The target was the 23S rRNA (pseudouridine(1915)-N(3))-methyltransferase RlmH from Eubacteriales.

Target sequence: MQIKLIVVGNVKETFYQNKIEEFQKQINKKISIQLICLKDESIPKQTSETVIRKIKETEGEKILSQIQNTDYVAALCIDGKKMDNSKIKKSIATAEQRGKSSIAFVIGGSLGLSDAVVKRADEKISFSNMTFPHQLMRVMLMEVLADTICGK

Starting nanobody, numbered sequentially rather than by an antibody scheme: QVQLQESGGGLVQAGGSLRLSCAASGRTSSLSAMGWFRQAPGKEREFVATVNLIRDYTVYADFVKGRFTLSRDNAKNMVYLQMNSLKPEDTAVYYCGASTSGQVMRRKGPVSYWGQGTQVTVSS

The predicted pose of the binder on its target:
């Protein structure tokens, strides 16, 4: 079983970059994890719902190109099921039970995930009813993954 | 907590203009977005325009078609909605909304705080 983490956009803060590297090293001691960072699309300073939807669709196509039929896909959405260590363990177990080669956690850009990505997902997950900055969400997800896989 | 206070509503003839204002007070440093929604009688509250305060971009509902312009005064914690070429269909209660989320505030879900609303009535 492998973990993929597919994210849109770059982490600019050095502190967050270091935390991501630290958690990735911890997780890799127990299970293979691949971090796939995709470039986000530019957002016009003045824009519309139609343009925003097109940008999300473009980002979604990039995400889907990284997903294989053998991936169990968990998409981070505000309306997803709350995530904790127990939920992650269940998701990994479900992926293994279905014969999947990997579990892919997907975090969209600041605009959120396209409908196509959500439709592909095997489940939707969330950290809370509140949303967090997208750069922080990947750090928080990796912390929970490290605690779940490596912690006691 | 954040409190939002709208002003600037009123009665105007079709083709006319109004400027709505929203003042934010309280712990405003936690806000990531501010904007406007509207609700006509018997209809659901719908998105009009929002600004993302973190990435500094503004999203307009497609029905706006360039008639409305959202602007802000960060020093005063104010956002404004300049509404031009008003139509009777624009008649609604206009609500200021604010969010602590980093996501685009285009639906009620991401909205953390609401104002009381201000009535806009456009006569033919």
């Amino acid at each position: 079983m492998q973990i993929k983490l597919i994210v849109v956009g770059n982490v600019k803060e050095t502190f967050y970059q270091n935390k991501i590297e630290e958690f990735q090293k911890q997780i890799n001691k127990k299970i293979s994890i691949q971090l796939i960072c995709l470039k986000d699309e530019s957002i016009p300073k003045q824009t519309s719902e139609t343009v925003i939807r097109k940008i999300k669709e473009t980002e979604g196509e990039k995400i889907l190109s990284q997903i294989q039929n053998t991936d169990y896909v968990a998409a981070l959405c505000i309306d997803g099921k709350k995530m904790d260590n127990s939920k992650i363990k269940k998701s990994i177990a479900t992926a293994e039970q279905r014969g999947k080669s990997s579990i892919a956690f997907v975090i969209g850009g600041s605009l959120g995930l396209s409908d196509a990505v959500v439709k592909r997902a095997d489940e939707k997950i969330s950290f809370s009813n509140m949303t967090f900055p997208h750069q922080l969400m990947r750090v928080m997800l990796m912390e929970v993954l490290a605690d779940t896989i490596c912690g006691k | 907590q954040v409190q939002l206070q709208e002003s600037g509503g009123g009665l105007v003839q079709a083709g006319g203009s109004l400027r709505l204002s929203c003042a934010a007070s309280g712990r405003t440093s936690s806000l990531s977005a501010m904007g406007w929604f509207r609700q006509a009688p018997g209809k659901e509250r719908e998105f009009v325009a929002t600004v993302n305060l973190i990435r500094d971009y503004t999203v307009y509902a497609d029905f706006v078609k360039g008639r409305f312009t959202l602007s802000r005064d960060n020093a005063k914690n104010m956002v404004y909605l300049q509404m031009n070429s008003l139509k009777p269909e624009d008649t609604a209660v206009y609500y200021c909304g604010a969010s602590t989320s980093g996501q685009v505030m285009r639906r009620k879900g991401p909205v953390s705080y609401w104002g009381q609303g201000t009535q806009v009535t456009v006569s033919s």

All structures and binding effects described here were computed by a prediction model, not measured in a laboratory.

## Mutant 1: Tyr57→Thr

With Tyr57→Thr, in the binder's CDR2, predicted binding went down sharply. Tyrosine had rested against Ile43 and Lys45 in a target loop, whereas the mutant could not be placed reliably on the target. Threonine was probably too short to cover that surface. The starting design remained the incumbent, the best design so far.

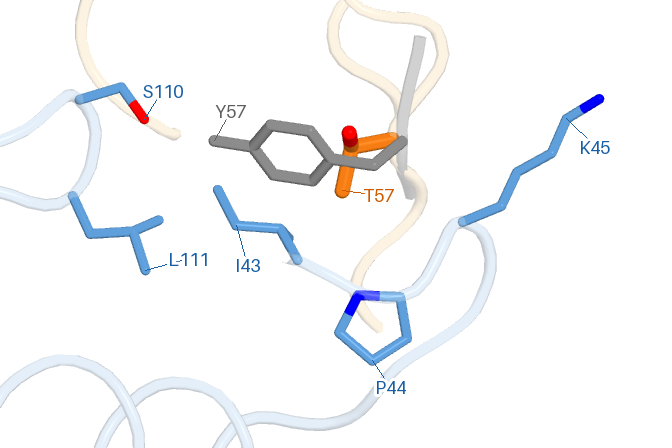
Tyr57→Thr, with the old side chain in gray, the new one in orange, and target residues including Ile43 and Lys45 in blue. Here and below, any dashes link polar atoms that lie close in one sampled model; only those that persist from model to model count as bonds in the text.

## Mutant 2: Tyr57→Lys

With the incumbent as the baseline, Tyr57→Lys greatly lowered predicted affinity. No convincing bound arrangement emerged. Lysine has length but no flat ring to lay against the target's Ile43, and its charge may have been unwelcome beside the target's Lys45.

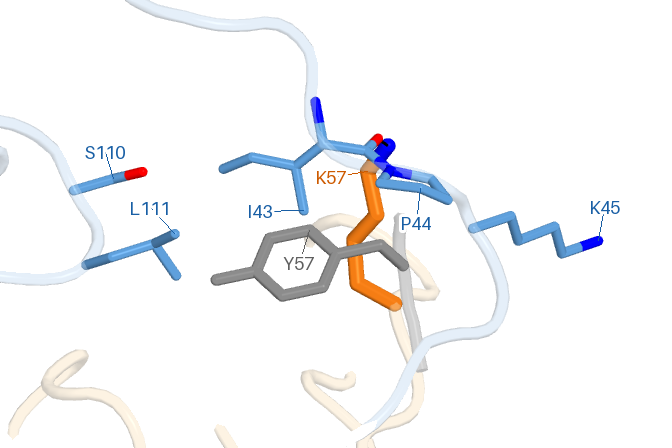
Tyr57→Lys beside target Ile43, Pro44 and Lys45.

## Mutant 3: Thr58→Gln

In the model, Thr58→Gln in CDR2 appeared to leave the nanobody worse at binding. Thr58 had formed backbone hydrogen bonds with the backbone of target Lys45 and Thr47, and the mutant's placement was uncertain. Glutamine has the same backbone groups, so the loss may reflect β-branched threonine's preference for the extended shape that such pairing requires.

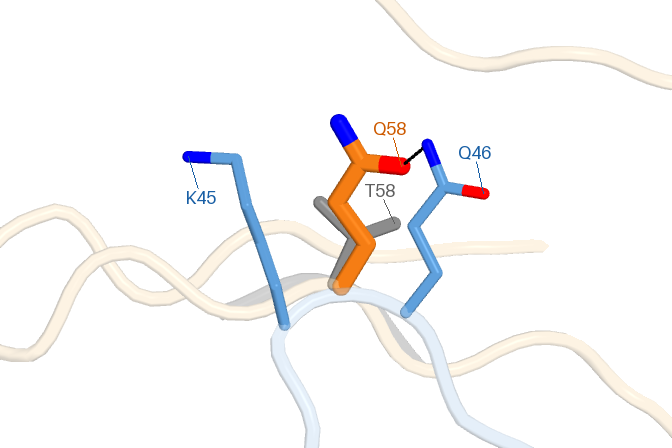
Thr58→Gln beside target Lys45 and Gln46.

## Mutant 4: Gln103→Tyr

As for Gln103→Tyr in CDR3, the mutant was predicted to bind more tightly. Glutamine had touched target Thr131, while tyrosine lay against target Ser110 and His134. The binder's Ser101 gained a backbone-to-backbone hydrogen bond with that histidine, and its Arg55 gained contact with target Ile43 and a hydrogen bond to the backbone of target Glu41. The ring may therefore have helped seat both binder loops. This mutant became the incumbent.

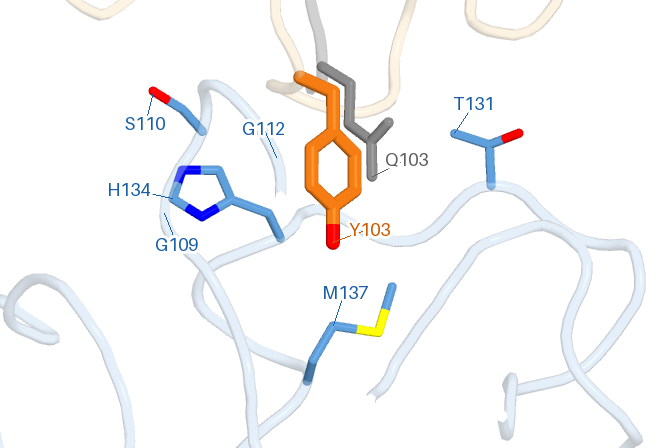
Gln103→Tyr among target Ser110, Thr131 and His134.

## Mutant 5: Tyr57→Phe

Tyr57→Phe, within the binder's CDR2, had an essentially neutral influence on predicted binding. Phenylalanine kept the contacts with target Ile43 and Lys45, suggesting that the ring mattered and the hydroxyl was dispensable. The incumbent retained tyrosine.

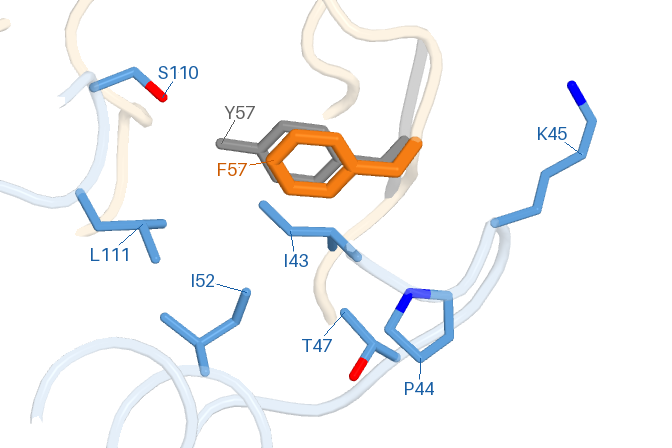
Tyr57→Phe near target Ile43, Lys45 and Leu111.

## Mutant 6: Arg55→Thr

Consider Arg55→Thr in CDR2, which greatly worsened modelled binding. Arginine had formed a salt bridge with target Asp40, hydrogen-bonded to target Ser110 and the Glu41 backbone, and leaned on target Ile43. With threonine, the model found no dependable binding position. A short, neutral side chain presumably lacked both the reach and the charge for this site.

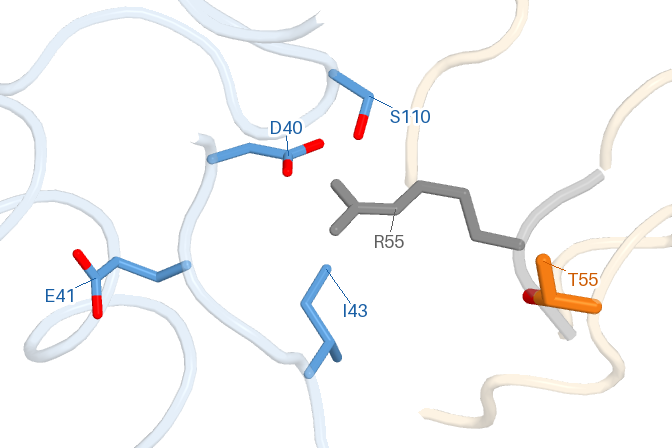
Arg55→Thr overlaid on the incumbent's pose, with target Asp40, Glu41, Ile43 and Ser110.

## Mutant 7: Tyr103→Glu

After Tyr103→Glu, computed binding fell steeply. Glutamate touched target Ile78 in place of Ser110 and His134. The binder's Thr100 gained a backbone hydrogen bond to target Thr131, but its Arg55 lost hold of target Asp40, Glu41 and Ile43. Replacing the ring with a charged group in CDR3 thus seemed to unsettle CDR2 as well.

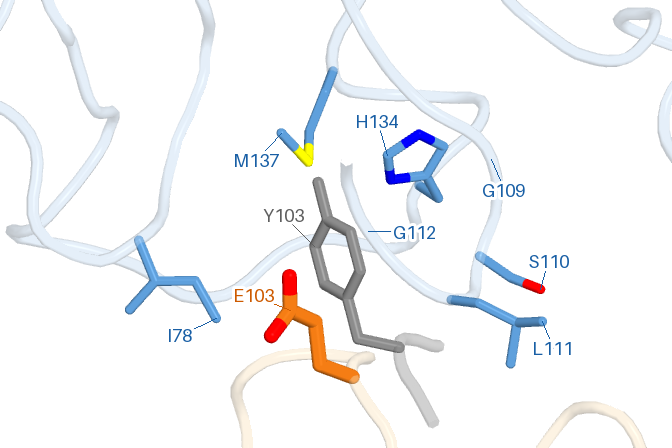
Tyr103→Glu with target Ile78, Ser110 and His134.

## Mutant 8: Val59→Tyr

Relative to the incumbent, Val59→Tyr in CDR2 lowered predicted affinity by a wide margin. Valine had nestled against target Thr47, Ser48 and Ile52, where a strand leads into a helix. The mutant gave no trustworthy complex, plausibly because tyrosine was too bulky for that space.

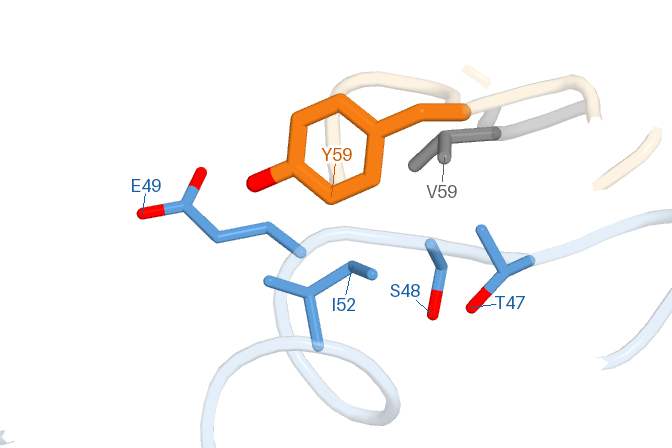
Val59→Tyr beside target Thr47, Ser48, Glu49 and Ile52.

## Mutant 9: Val59→Ile

In the model, Val59→Ile appeared to leave the binder no better or worse. Isoleucine met the same target residues, Thr47, Ser48 and Ile52. The site seemed to accept a slightly larger β-branched side chain without rewarding it, and valine stayed.

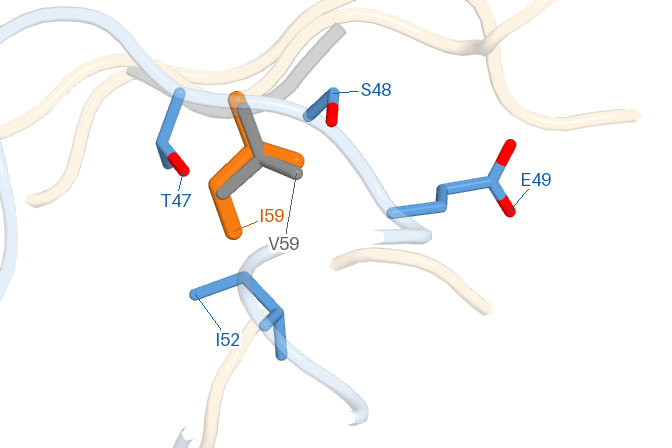
Val59→Ile beside target Thr47, Ser48, Glu49 and Ile52.

## Mutant 10: Tyr57→His

With Tyr57→His, the nanobody was expected to bind more loosely. Histidine still lay against target Ile43 and Lys45, but the binder's Arg55 lost its contacts with target Ile43 and the Glu41 backbone. The binder's Asp62 no longer sat near the like-charged target Glu49, which evidently did not compensate. A smaller, more polar ring may have supported the neighboring arginine less well.

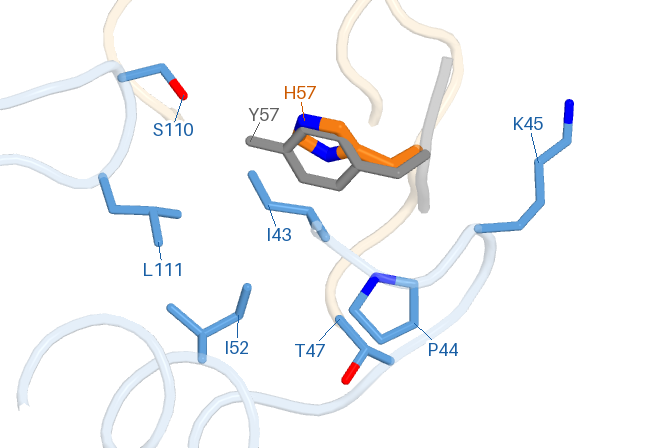
Tyr57→His near target Ile43, Pro44 and Lys45.

## Mutant 11: Arg55→Phe

Arg55→Phe, within CDR2, strongly disfavored predicted binding. The model could not settle on a bound arrangement. Phenylalanine offers bulk but cannot reproduce arginine's salt bridge to target Asp40 or its hydrogen bonds to target Glu41 and Ser110. Together with the threonine result, this suggested a need for arginine's charged, hydrogen-bonding tip.

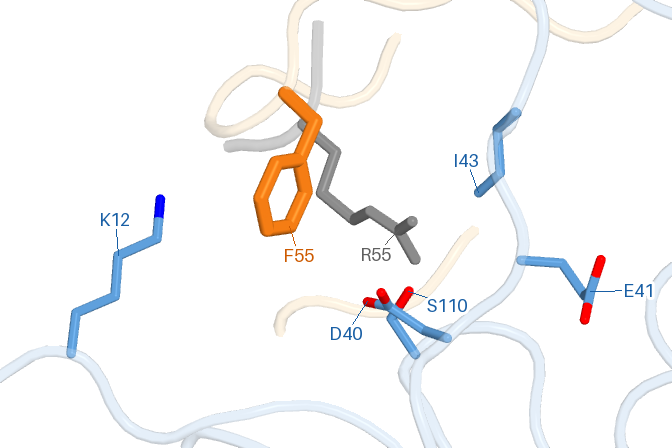
Arg55→Phe overlaid on the incumbent's pose, with target Lys12, Asp40, Glu41, Ile43 and Ser110.

## Mutant 12: Arg106→Ile

Consider Arg106→Ile in CDR3, which improved predicted binding. Arginine had formed a salt bridge with target Glu49 and rested on target Ile52, but it also sat near the positive target Lys56. Isoleucine only grazed Glu49 and Ile52. Relief of charge repulsion may have outweighed the lost contacts, so a salt bridge is best judged with its surroundings. This mutant, which also carried Tyr103, became the incumbent.

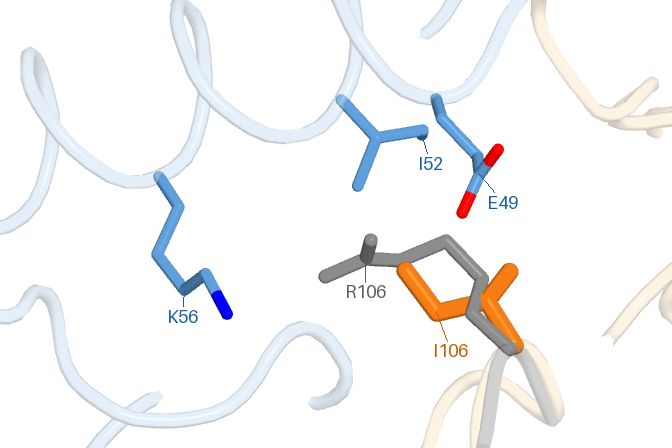
Arg106→Ile with target Glu49, Ile52 and Lys56.

## Mutant 13: Tyr103→Ser

With Tyr103→Ser, modelled binding dropped sharply. In the incumbent, tyrosine spread across target Ser110, Gly112, Met130 and His134, while serine made only a hydrogen bond to His134. That polar link was apparently a poor substitute for the ring's broad surface.

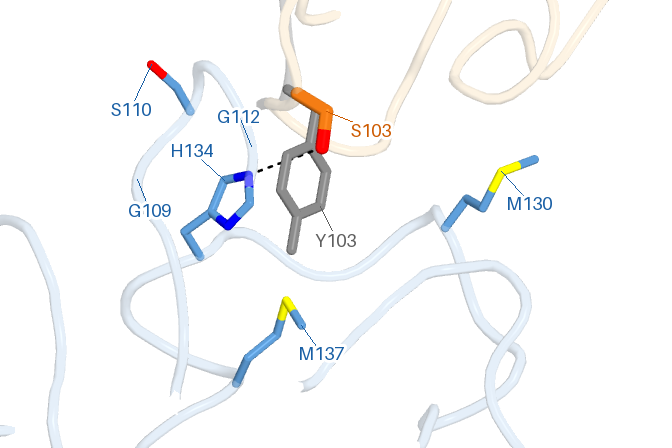
Tyr103→Ser among target Ser110, Gly112, Met130 and His134.

## Mutant 14: Tyr57→Phe

Against the incumbent that now carried Ile106, Tyr57→Phe kept predicted affinity near baseline. The ring still met target Ile43 and Lys45, and added packing between the binder's Arg55 and target Asp40 brought no clear benefit. The hydroxyl again seemed optional, and the mutation was not carried forward.

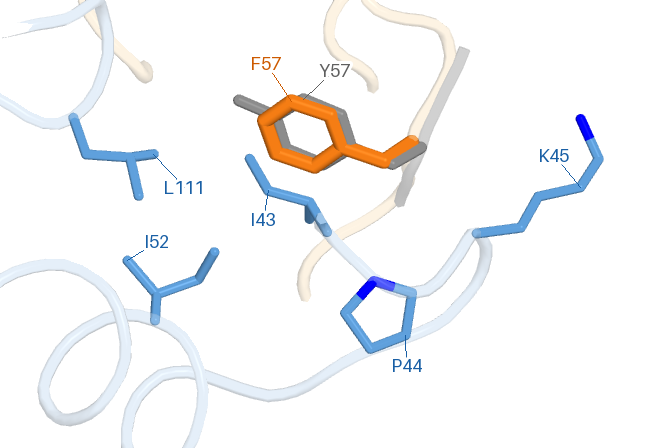
Tyr57→Phe near target Ile43, Lys45 and Ile52.

## Mutant 15: Ile106→Tyr

In the model, Ile106→Tyr appeared to leave the nanobody a poorer binder. Where isoleucine had only brushed the target, tyrosine pressed against target Ile52 and hydrogen-bonded to target Lys56. These contacts looked favorable and did not explain the decline.

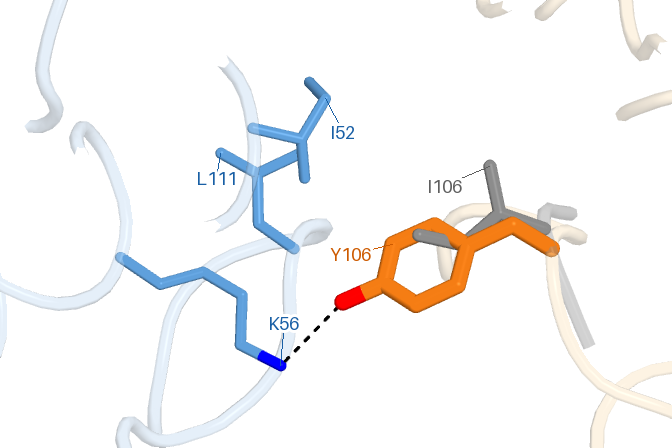
Ile106→Tyr with target Ile52, Lys56 and Leu111.

## Mutant 16: Tyr103→Gln

As for Tyr103→Gln, which restored the starting residue, the mutant was predicted to bind more loosely. Glutamine touched target Ile78 instead of the patch around Ser110 and His134, and the binder's Ser101 lost its backbone hydrogen bond with target His134. That bond had arrived with tyrosine, supporting the idea that the ring helped position CDR3.

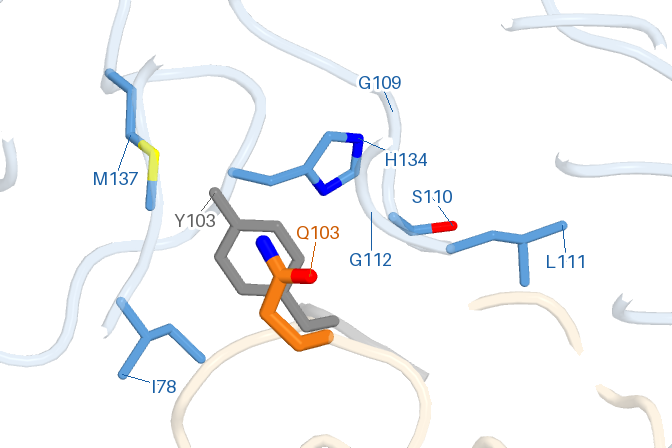
Tyr103→Gln with target Ile78, Ser110 and His134.

## Mutant 17: Arg107→Tyr

Arg107→Tyr, within the binder's CDR3, had a roughly neutral influence on computed binding. Arginine's salt bridge with target Glu49 disappeared, tyrosine found no lasting partner, and the binder's Tyr103 lost contact with target Gly112. The bridge may have contributed little overall, as is common when water competes for charged groups. The incumbent kept Arg107.

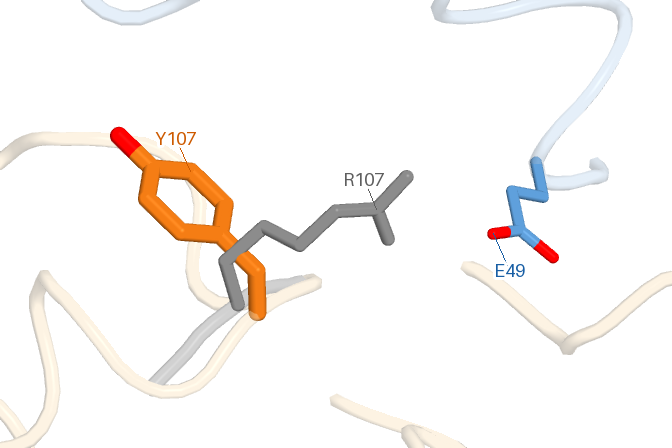
Arg107→Tyr with target Glu49.

## Mutant 18: Asp56→Phe

Consider Asp56→Phe in CDR2, which tended to leave predicted binding alone. Aspartate had formed a salt bridge with target Lys45, which phenylalanine scarcely reached. This charge pair also seemed dispensable, and the incumbent was unchanged.

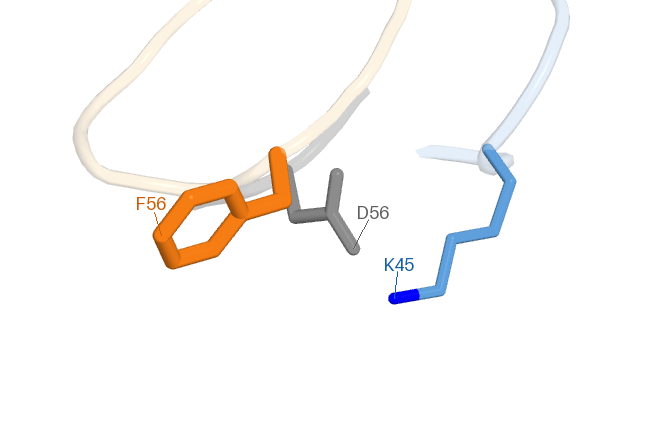
Asp56→Phe with target Lys45.

## The resulting design

The best design overall was mutant 12, carrying Gln103→Tyr and Arg106→Ile. It was predicted to bind far better than the starting nanobody, and its interface was modelled with confidence.

Final sequence: QVQLQESGGGLVQAGGSLRLSCAASGRTSSLSAMGWFRQAPGKEREFVATVNLIRDYTVYADFVKGRFTLSRDNAKNMVYLQMNSLKPEDTAVYYCGASTSGYVMIRKGPVSYWGQGTQVTVSS

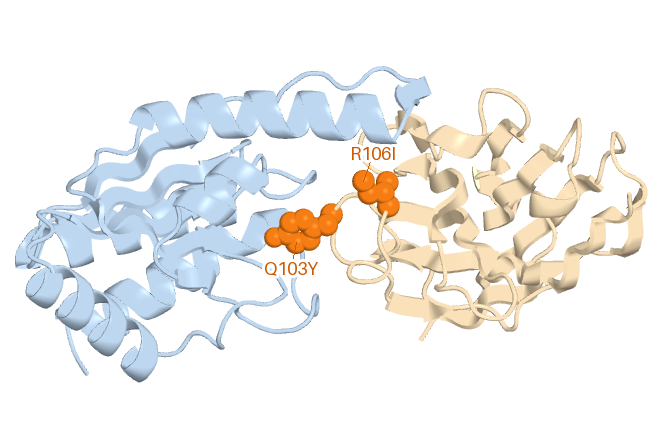
The whole final complex, with the target in pale blue, the binder in pale orange, and the binder's Tyr103 and Ile106 side chains as orange spheres.

## What the predictions favored

The modelled interface rested on backbone pairing, with binder Thr58 and Tyr60 running along target Lys45, Thr47 and Glu49. Framework residues Phe47 and Asp62 added contacts at target Glu49 and Thr50, although neither was mutated. In CDR3, Ser101 and Val104 paired with the backbones of target His134 and Ser110, respectively.

In the binder's CDR2, the predictions favored arginine at 55 to reach target Asp40, Glu41 and Ser110, and tyrosine or phenylalanine at 57 to cover target Ile43 and Lys45. They preferred threonine to glutamine at 58, and a compact, branched valine or isoleucine at 59. In CDR3, they favored tyrosine at 103 across the target's Ser110 and His134 patch, and a modest, uncharged isoleucine at 106 near target Lys56. Binder positions 56 and 107 each gave up a salt bridge for an aromatic residue at little predicted cost.

The choices to avoid in the binder, according to the model, were removing arginine from 55, placing threonine, lysine or histidine at 57, introducing a bulky ring at 59 or 106, exchanging the ring at 103 for a smaller polar or acidic side chain, and keeping a positive charge at 106 beside the target's Lys56.